Q: The target is the retrovirus-related Pol polyprotein from transposon TNT 1-94, from Liliopsida, and the binder is a 75-residue minibinder.
Target sequence: MPDSLTAEQKEEIDDKALTAIQLCLSDEVLREVLDEKTAAGLWLKLESLYMTKSLTNKLYLKQRLFMLRMAEGTSIKSHLDEFNSIIMDLRSIDVKIEEEDEALLLLCSLPPSYKNFRETFLFGRDTLCLDDVKSSLLSKRELTCR
Starting binder sequence: SRKMSVEESEAALKALIPQLDALLEKYKNDPDLQKLISVIRKIVAFLLFLVKNEGYEIESSALQQLQDAINEIAN

The two are predicted to dock like this:
């Protein structure tokens, strides 16, 4: 008895934790969980909301990646920074895209003036390495490879 | 009271994780407390997600009440 908490003490702790957690939530989220009487019940409701938000964010990031296009005449560095940012965001939410697919998407994002560059990587190779594509793009300075 | 910045909210929530992990070890033989502490930890992780990814700002008094509730479990 002295080294453990009673059922009444555990219920009181649950109530205090629940109240504190509710105070941490925005009004929008709080409305969804206001009727929950325990921290576990509140979490089950939040888990449902979290999964929906996580799926929406995943879709948004994948759409950004697949639709990414470099405009003619814009900076290769700026384009690579955007590409890398999207890839890092996807990795941060545990979305894994195969490296070869990442490399293909980067090649497809390049404008028509990069047709010969794309063909260098797409034809005559068995595999595609993202780092090779990035390194080759960066070595094509504006004055050298236009 | 005052809303903490995103950075302050993140730091305060992150500081709760090792405390909750220590409590999970302390109460490893109490299934009811294991459940409760585990749920609190999941909710803290969710709040961290909102702060980091949506710019959520939490009132300082709310974070203090959450810390106080965790301290009560500890004692």
The structures are models, and every verdict on binding comes from a score computed on a predicted interface, not from a measurement. The first design carries F46H/E54K, both edits in the binder's helix 2. Would they leave the binder binding the target any differently from the starting design?

A: Yes, far more weakly, by prediction. F46 lies against the target's W43, L46 and Y50, and H46 keeps only W43. E54 forms a salt bridge with the target's K53, and K54 has no steady contact. The whole pose shifts too, and the binder's I43 and F49 each lose a neighbor. A likely reason is charge: K54 would repel K53 where E54 attracted it. The two edits come together, so their shares can't be separated. The starting design remains the current lead.

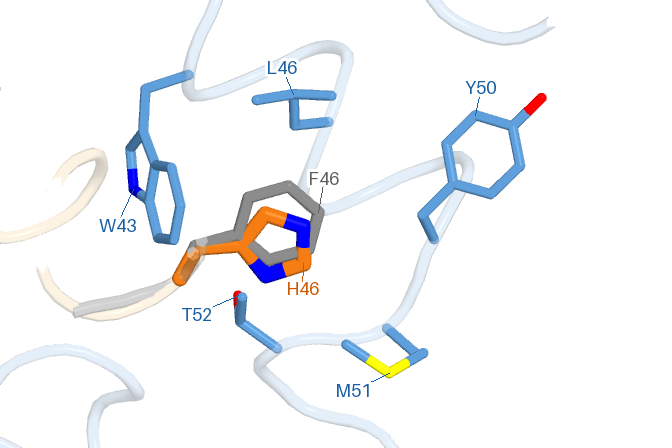
Close-up of F46H near the target's W43, L46, Y50, M51 and T52, with the old side chain gray, the new one orange and the target's residues blue. Throughout, dashed lines are the polar contacts of just the one model drawn; the discussion ignores those that don't recur across predictions.

Q: Next is I43L/F49Y, again two edits in helix 2. Were the binder to carry them, how would it fare against the target relative to the current lead?

A: Likely better. I43 already sits among the target's I21, L42, W43 and L46. L43 keeps the first three, gives up L46 and gains A39. F49 rests on the target's Y50, while Y49 leaves it for K53 and N57, and its side chain hydrogen-bonds to the backbone of K53. The binder's L66 also picks up I21. Leucine's greasy side chain suits this pocket, but so did isoleucine's, so the contacts alone don't say which edit matters. Both are carried forward in the new lead.

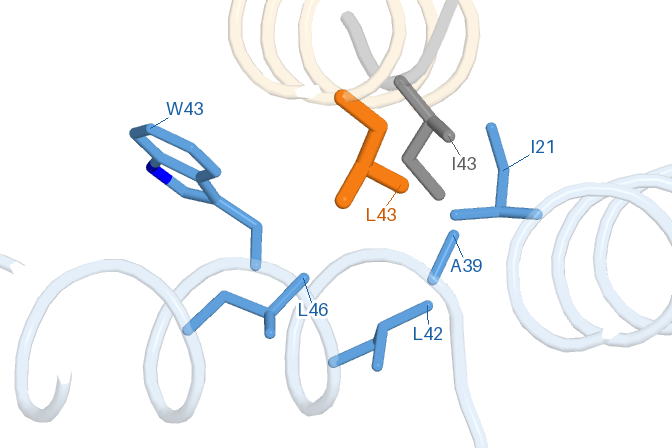
Close-up of I43L with the target's I21, A39, L42, W43 and L46.

Q: L33Y/K42H changes one residue near the start of helix 2 and another a few turns along. Does this design retain less affinity for the target than the current lead?

A: Yes, it is predicted to retain far less. L33 touches the target's L5 and K10, and Y33 keeps only L5. K42 lies against the target's W43, and so does H42. One possible factor is size, since tyrosine is much bulkier than leucine, but these modest contact changes don't really account for so large a drop. The lead stays as it was.

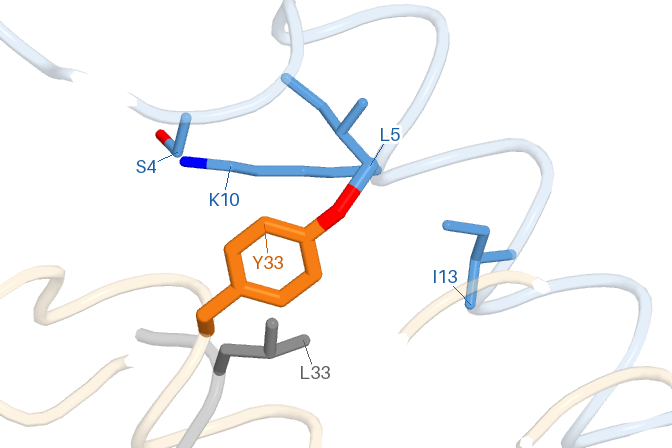
Close-up of L33Y with the target's S4, L5, K10 and I13.

Q: Is there any binding benefit from L47Y/E72A, the first edit in helix 2 and the second in helix 3?

A: None is predicted; the pair is a large liability. L47 nestles against the target's I21 and C24. Y47 keeps C24, loses I21, and its side chain gains a hydrogen bond to the backbone of A20. E72 makes a salt bridge with the target's K16, despite having the like-charged E12 nearby. A72 can't form that bridge and touches I13 instead. The binder's Y56, in a loop, also loses L25 and S26. The lost charge pairing probably contributes, though L47Y may cost as much. Neither edit is kept.

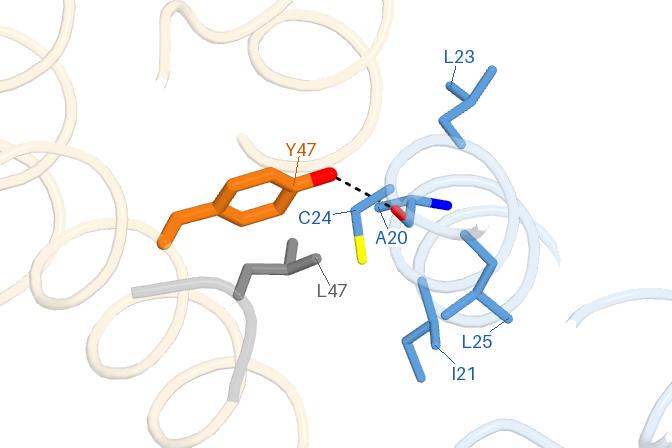
Close-up of L47Y with the target's A20, I21, L23, C24 and L25.

Q: Does V39Q/K52I, with both edits in helix 2, strengthen or weaken the complex with the target?

A: It weakens it greatly, according to the model. V39 sits on the target's A39 and A40, and K52 forms a salt bridge with the target's D89. With the edits, neither Q39 nor I52 can be placed reliably, so there are no new contacts to read. The chemistry offers a plausible reason: glutamine brings a polar group to a greasy patch, and isoleucine has no charge to offer D89. Which edit does more harm is unknown, and the current lead is unchanged.

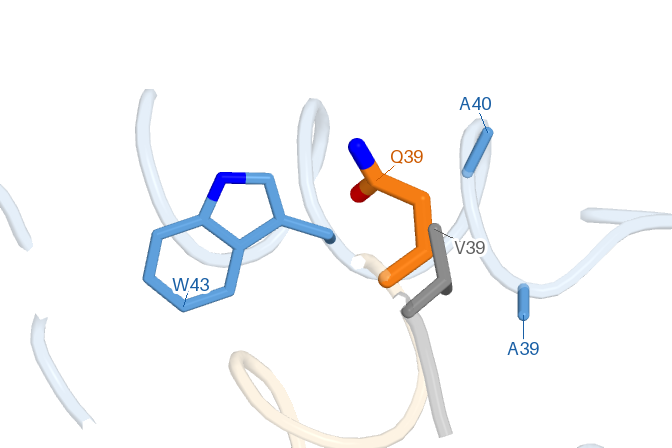
Close-up of V39Q with the target's A39, A40 and W43.

Q: L36A/L47Q/A62S makes two edits in helix 2 and one in helix 3. Would it leave the binder binding the target any differently from the current lead?

A: Yes, much more weakly, if the prediction holds. L36 covers the target's I13 and D14, L47 meets I21 and C24, and A62 meets L23 and C24. None of the three replacements gets a dependable position in the model. All three edits trim or add polarity to a largely hydrophobic surface, which probably costs binding, but the trio can't be split. The lead stands.

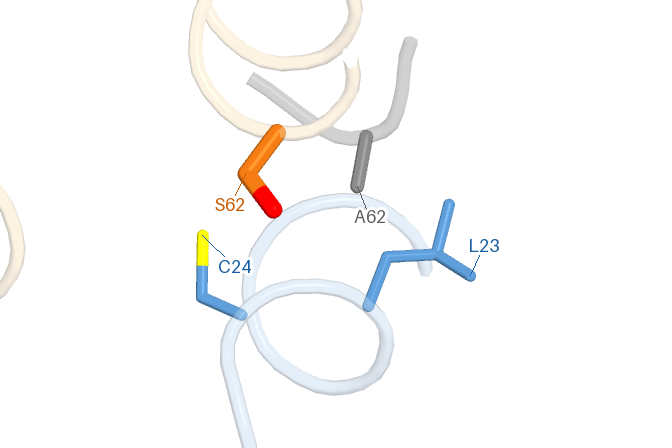
Close-up of A62S with the target's L23 and C24.

Q: K26R/Y56M/L63M touches helix 1, the loop before helix 3, and helix 3 itself. Were the binder to carry these edits, how would it fare against the target relative to the current lead?

A: Likely better, though the contacts don't show why. K26 has no steady partner, and R26 merely grazes the target's P2. Y56 sits on L25 and S26 with a hydrogen bond to S26; M56 gives up that bond and only brushes C24, L25 and S26. L63 has a faint contact with C24 that M63 loses. If anything, the interface looks slightly thinner, so the predicted gain can't be pinned on any one edit. All three are carried forward in the new lead.

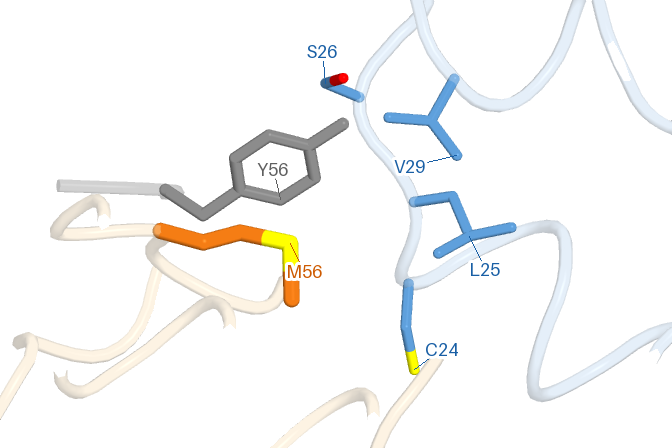
Close-up of Y56M with the target's C24, L25, S26 and V29.

Q: R41K/L43F changes two nearby positions in helix 2. Does this design retain less affinity for the target than the current lead?

A: Yes, far less, by prediction. R41 has a salt bridge with the target's D94, and its side chain hydrogen-bonds to the backbone of R91. K41 has no steady contact, even though it keeps the positive charge. F43 holds on to I21 and W43 and gains C24, but loses A39 and L42. Around it, the binder's F46, L47 and I58 each lose a contact, while V39 gains W43. Phenylalanine's size may disturb a pocket that leucine fills well. R41K could also be to blame, and the lead keeps both R41 and L43.

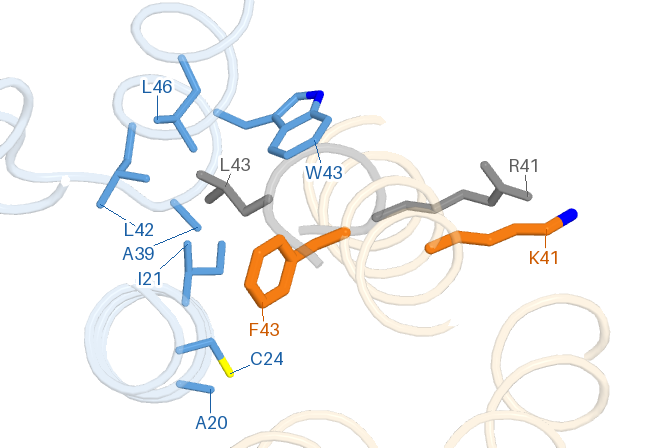
Close-up of L43F and R41K with the target's A20, I21, C24, A39, L42, W43 and L46.

Q: Is there any binding benefit from L43I/L47F, two edits one helical turn apart in helix 2?

A: No, the model expects a heavy loss. I43 keeps the target's I21 and W43 but drops A39 and L42. F47 still reaches everything L47 does: I21, C24 and L25. The binder's L66 loses I21 as well. Isoleucine's different shape may fill the pocket less completely, yet F47 could hurt in ways its contact list doesn't reveal. The lead is unchanged.

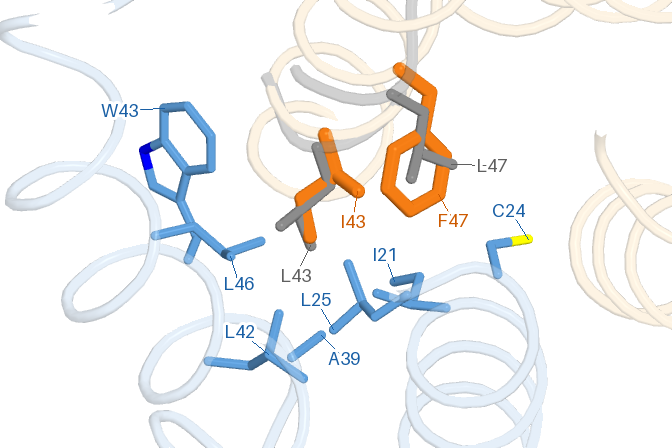
Close-up of L43I and L47F with the target's I21, C24, L25, A39, L42, W43 and L46.

Q: D30N/F46V/L66I spans a loop, helix 2 and helix 3. Does it strengthen or weaken the complex with the target?

A: It weakens it, and the predicted drop is large. D30 has a salt bridge with the target's K10 and a hydrogen bond to S4. N30 has neither, though its side chain hydrogen-bonds to the backbone of P2. V46 touches only L46, where F46 also covers W43 and Y50. I66 keeps A20 and I21 and adds C24. New contacts appear from the binder's I17, P18 and Y27, while L33 and A69 lose some. The lost charge on D30 and the smaller side chain at 46 are both reasonable suspects. None of the three edits is kept.

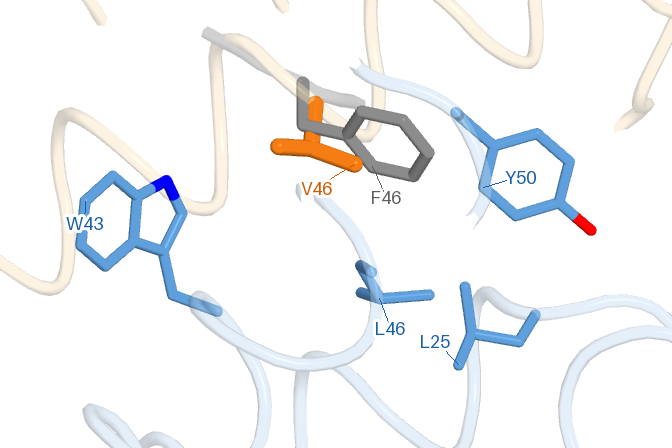
Close-up of F46V with the target's L25, W43, L46 and Y50.

Q: L33A/L43M puts two edits in helix 2. Would it leave the binder binding the target any differently from the current lead?

A: Yes, more weakly, by a plain margin in the prediction. A33 keeps the target's L5 and loses K10. M43 keeps I21, A39, L42 and W43, and even adds L46. The binder's Y27 gains D3, S4 and L5, while L47 loses I21 and A69 loses A17. With gains and losses this mixed, the contacts don't explain the result. They do show that more contacts need not mean a better prediction. The lead holds.

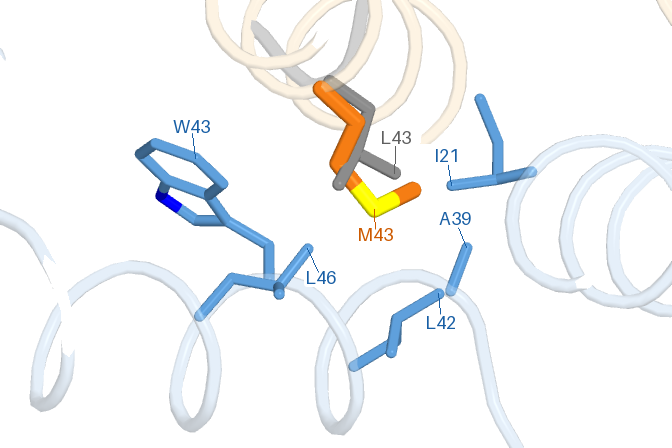
Close-up of L43M with the target's I21, A39, L42, W43 and L46.

Q: K42R/A45G/A62G makes two edits in helix 2 and one in helix 3. Were the binder to carry them, how would it fare against the target relative to the current lead?

A: Likely on par. R42 lies against the target's W43 just as K42 does, with the same charge. A45 touches I93, and G45 loses it. A62 sits on L23 and C24, while G62 makes only faint contact with them and with A20. Elsewhere, the binder's Y27 gains D3 and S4, and A69 loses A17. These small side chains seem to carry little of the predicted binding, at least as a set. The edits aren't carried forward.

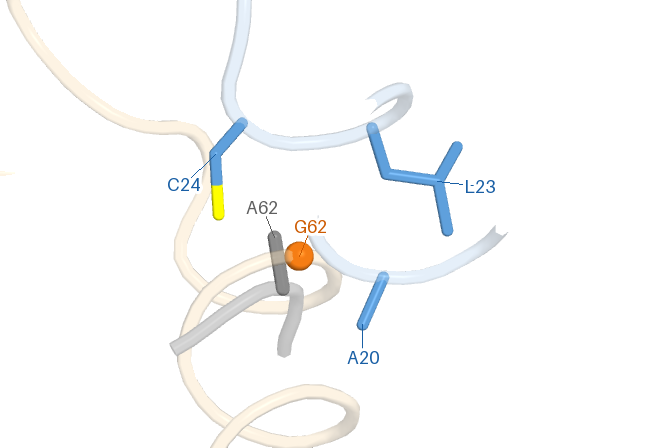
Close-up of A62G with the target's A20, L23 and C24.

Q: A45M/L50F enlarges two side chains in helix 2. Does this design retain less affinity for the target than the current lead?

A: No, it is predicted to retain about the same. M45 loses A45's contact with the target's I93 and finds no steady replacement. L50 only skims L25, while F50 reaches V29 and Y50. The added aromatic contact apparently buys nothing overall, or is offset by the change at 45. The lead stays as it is.

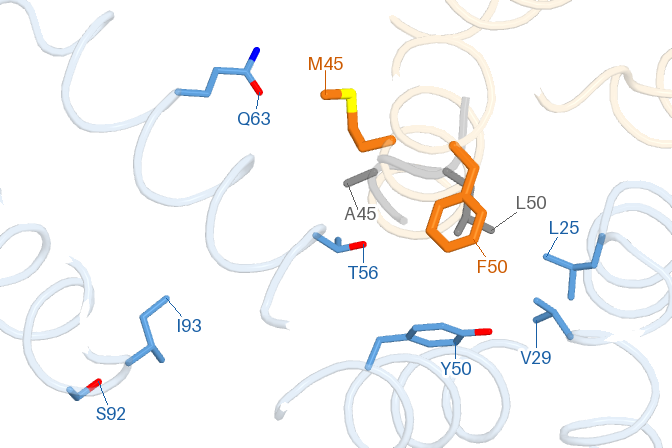
Close-up of L50F and A45M with the target's L25, V29, Y50, T56, Q63, S92 and I93.

Q: Is there any binding benefit from L43F/E72R, one edit in helix 2 and one in helix 3?

A: None; the prediction is a severe loss. F43 again keeps the target's I21 and W43, gains C24 and loses A39 and L42. E72 pairs with K16; R72 pairs with E12 instead, while still lying against I13 and K16. The pose shifts, and the binder's F46, L47 and I58 lose contacts as V39 gains W43. R72 swaps one salt bridge for another, but its charge now opposes K16, which may hurt. Phenylalanine at 43 has now come with a large drop beside two different partners, which makes it a stronger suspect without proving it. The lead is unchanged.

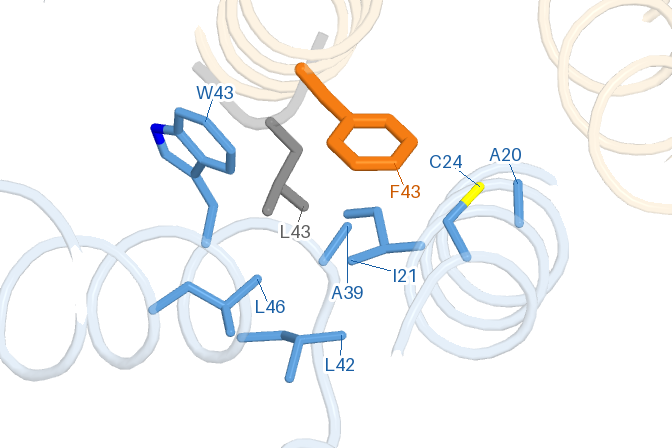
Close-up of L43F with the target's A20, I21, C24, A39, L42, W43 and L46.

Q: L33G/M56D changes helix 2 near its start and the loop before helix 3. Does it strengthen or weaken the complex with the target?

A: It strengthens it, according to the prediction. Yet the edited residues themselves touch less: G33 makes only light contact with the target's L5 and K10, and D56 grazes S26 alone, where M56 also reached C24 and L25. The binder's Y27 gains D3, S4 and L5. That can't be the whole story, because L33A/L43M brought the same gain and fared worse. The cause remains open, and so does the credit. Both edits are carried forward in the new lead.

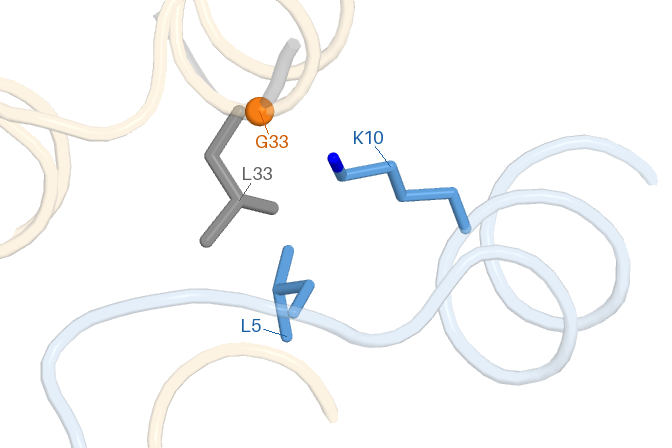
Close-up of L33G with the target's L5 and K10.

Q: Q65A/A69V alters two positions in helix 3. Would it leave the binder binding the target any differently from the current lead?

A: No, essentially no differently, as modelled. Q65 lies against the target's A20, and A65 touches it only lightly. V69 keeps both of A69's neighbors, K16 and A17. Small changes in size seem to be tolerated here, at least together. The lead keeps Q65 and A69.

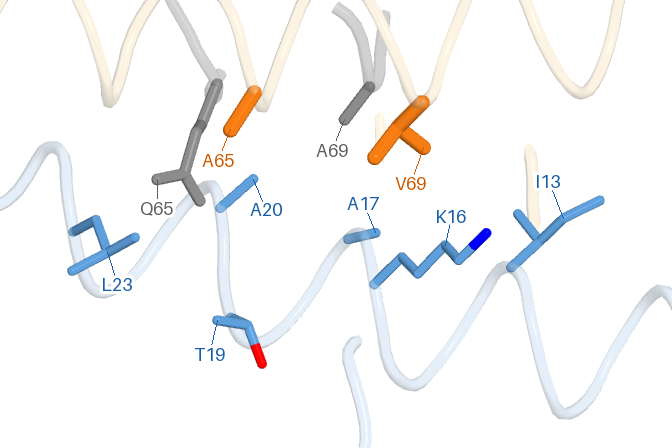
Close-up of A69V and Q65A with the target's I13, K16, A17, T19, A20 and L23.

Q: Y27E/Y49A removes an aromatic ring from helix 1 and another from helix 2. Were the binder to carry these edits, how would it fare against the target relative to the current lead?

A: Likely on par. Y27 touches the target's D3, S4 and L5, and E27 keeps only L5. Y49 rests on K53 and N57, and A49 reaches neither. The binder's D30 also loses its contact with S4 and its side chain's hydrogen bond to the backbone of L5. Neither ring appears essential to the prediction, unless one edit's gain hides the other's loss. The lead stays in place.

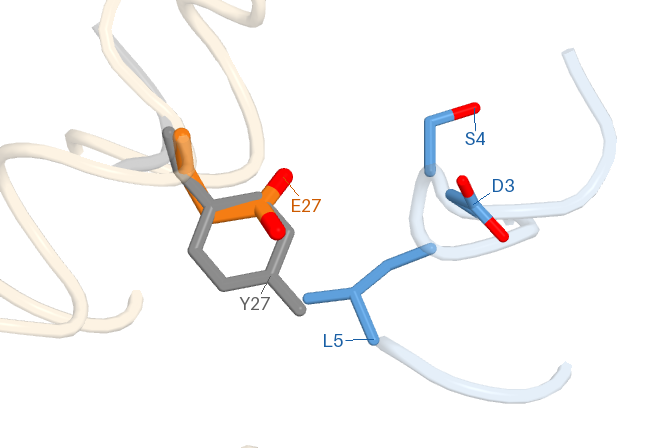
Close-up of Y27E with the target's D3, S4 and L5.

Q: Which design is the overall best, and how does it compare with the start?

A: It is the lead set by L33G/M56D. Relative to the start it carries K26R, L33G, I43L, F49Y, Y56D and L63M, and it is predicted to bind far more strongly, through an interface modelled with confidence.
Final binder sequence: SRKMSVEESEAALKALIPQLDALLERYKNDPDGQKLISVIRKLVAFLLYLVKNEGDEIESSAMQQLQDAINEIAN

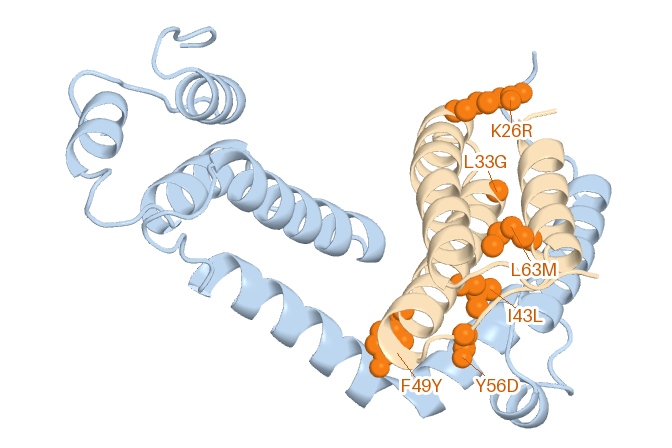
The whole final complex, with the target pale blue, the binder pale orange and the side chains that differ from the start shown as orange spheres.

Q: What does this target want from a binder?

A: The predictions favor a greasy stripe along helix 2, flanked by well-matched charges. At 43, leucine is the best supported choice: phenylalanine, isoleucine and methionine all came with losses, though always beside another edit. L47 is similar, with tyrosine, glutamine and phenylalanine each part of a much weaker design. F46 is best left large and aromatic to cover the target's W43, L46 and Y50. L36 and V39 also look worth keeping hydrophobic, on thinner evidence.

For charge, the predictions favor acids facing the target's lysines: D30 at K10, E54 at K53 and E72 at K16. They favor bases facing its acids: R41 at D94 and K52 at D89. Avoid reversing or removing these charges, though no edit tests any of them alone.

Other positions look more forgiving. At 42, arginine serves as well as lysine, while histidine appeared in a much weaker design. Small changes at 45, 65 and 69 made little predicted difference, as did glycine at 62, although serine there was part of a poor trio. Y27 and Y49 seem dispensable together. At 33, glycine came with a gain, and alanine and tyrosine with losses; at 56, methionine and then aspartate came with gains. The contacts explain neither pattern, so treat both as leads to test singly, and don't judge a design by how much it touches.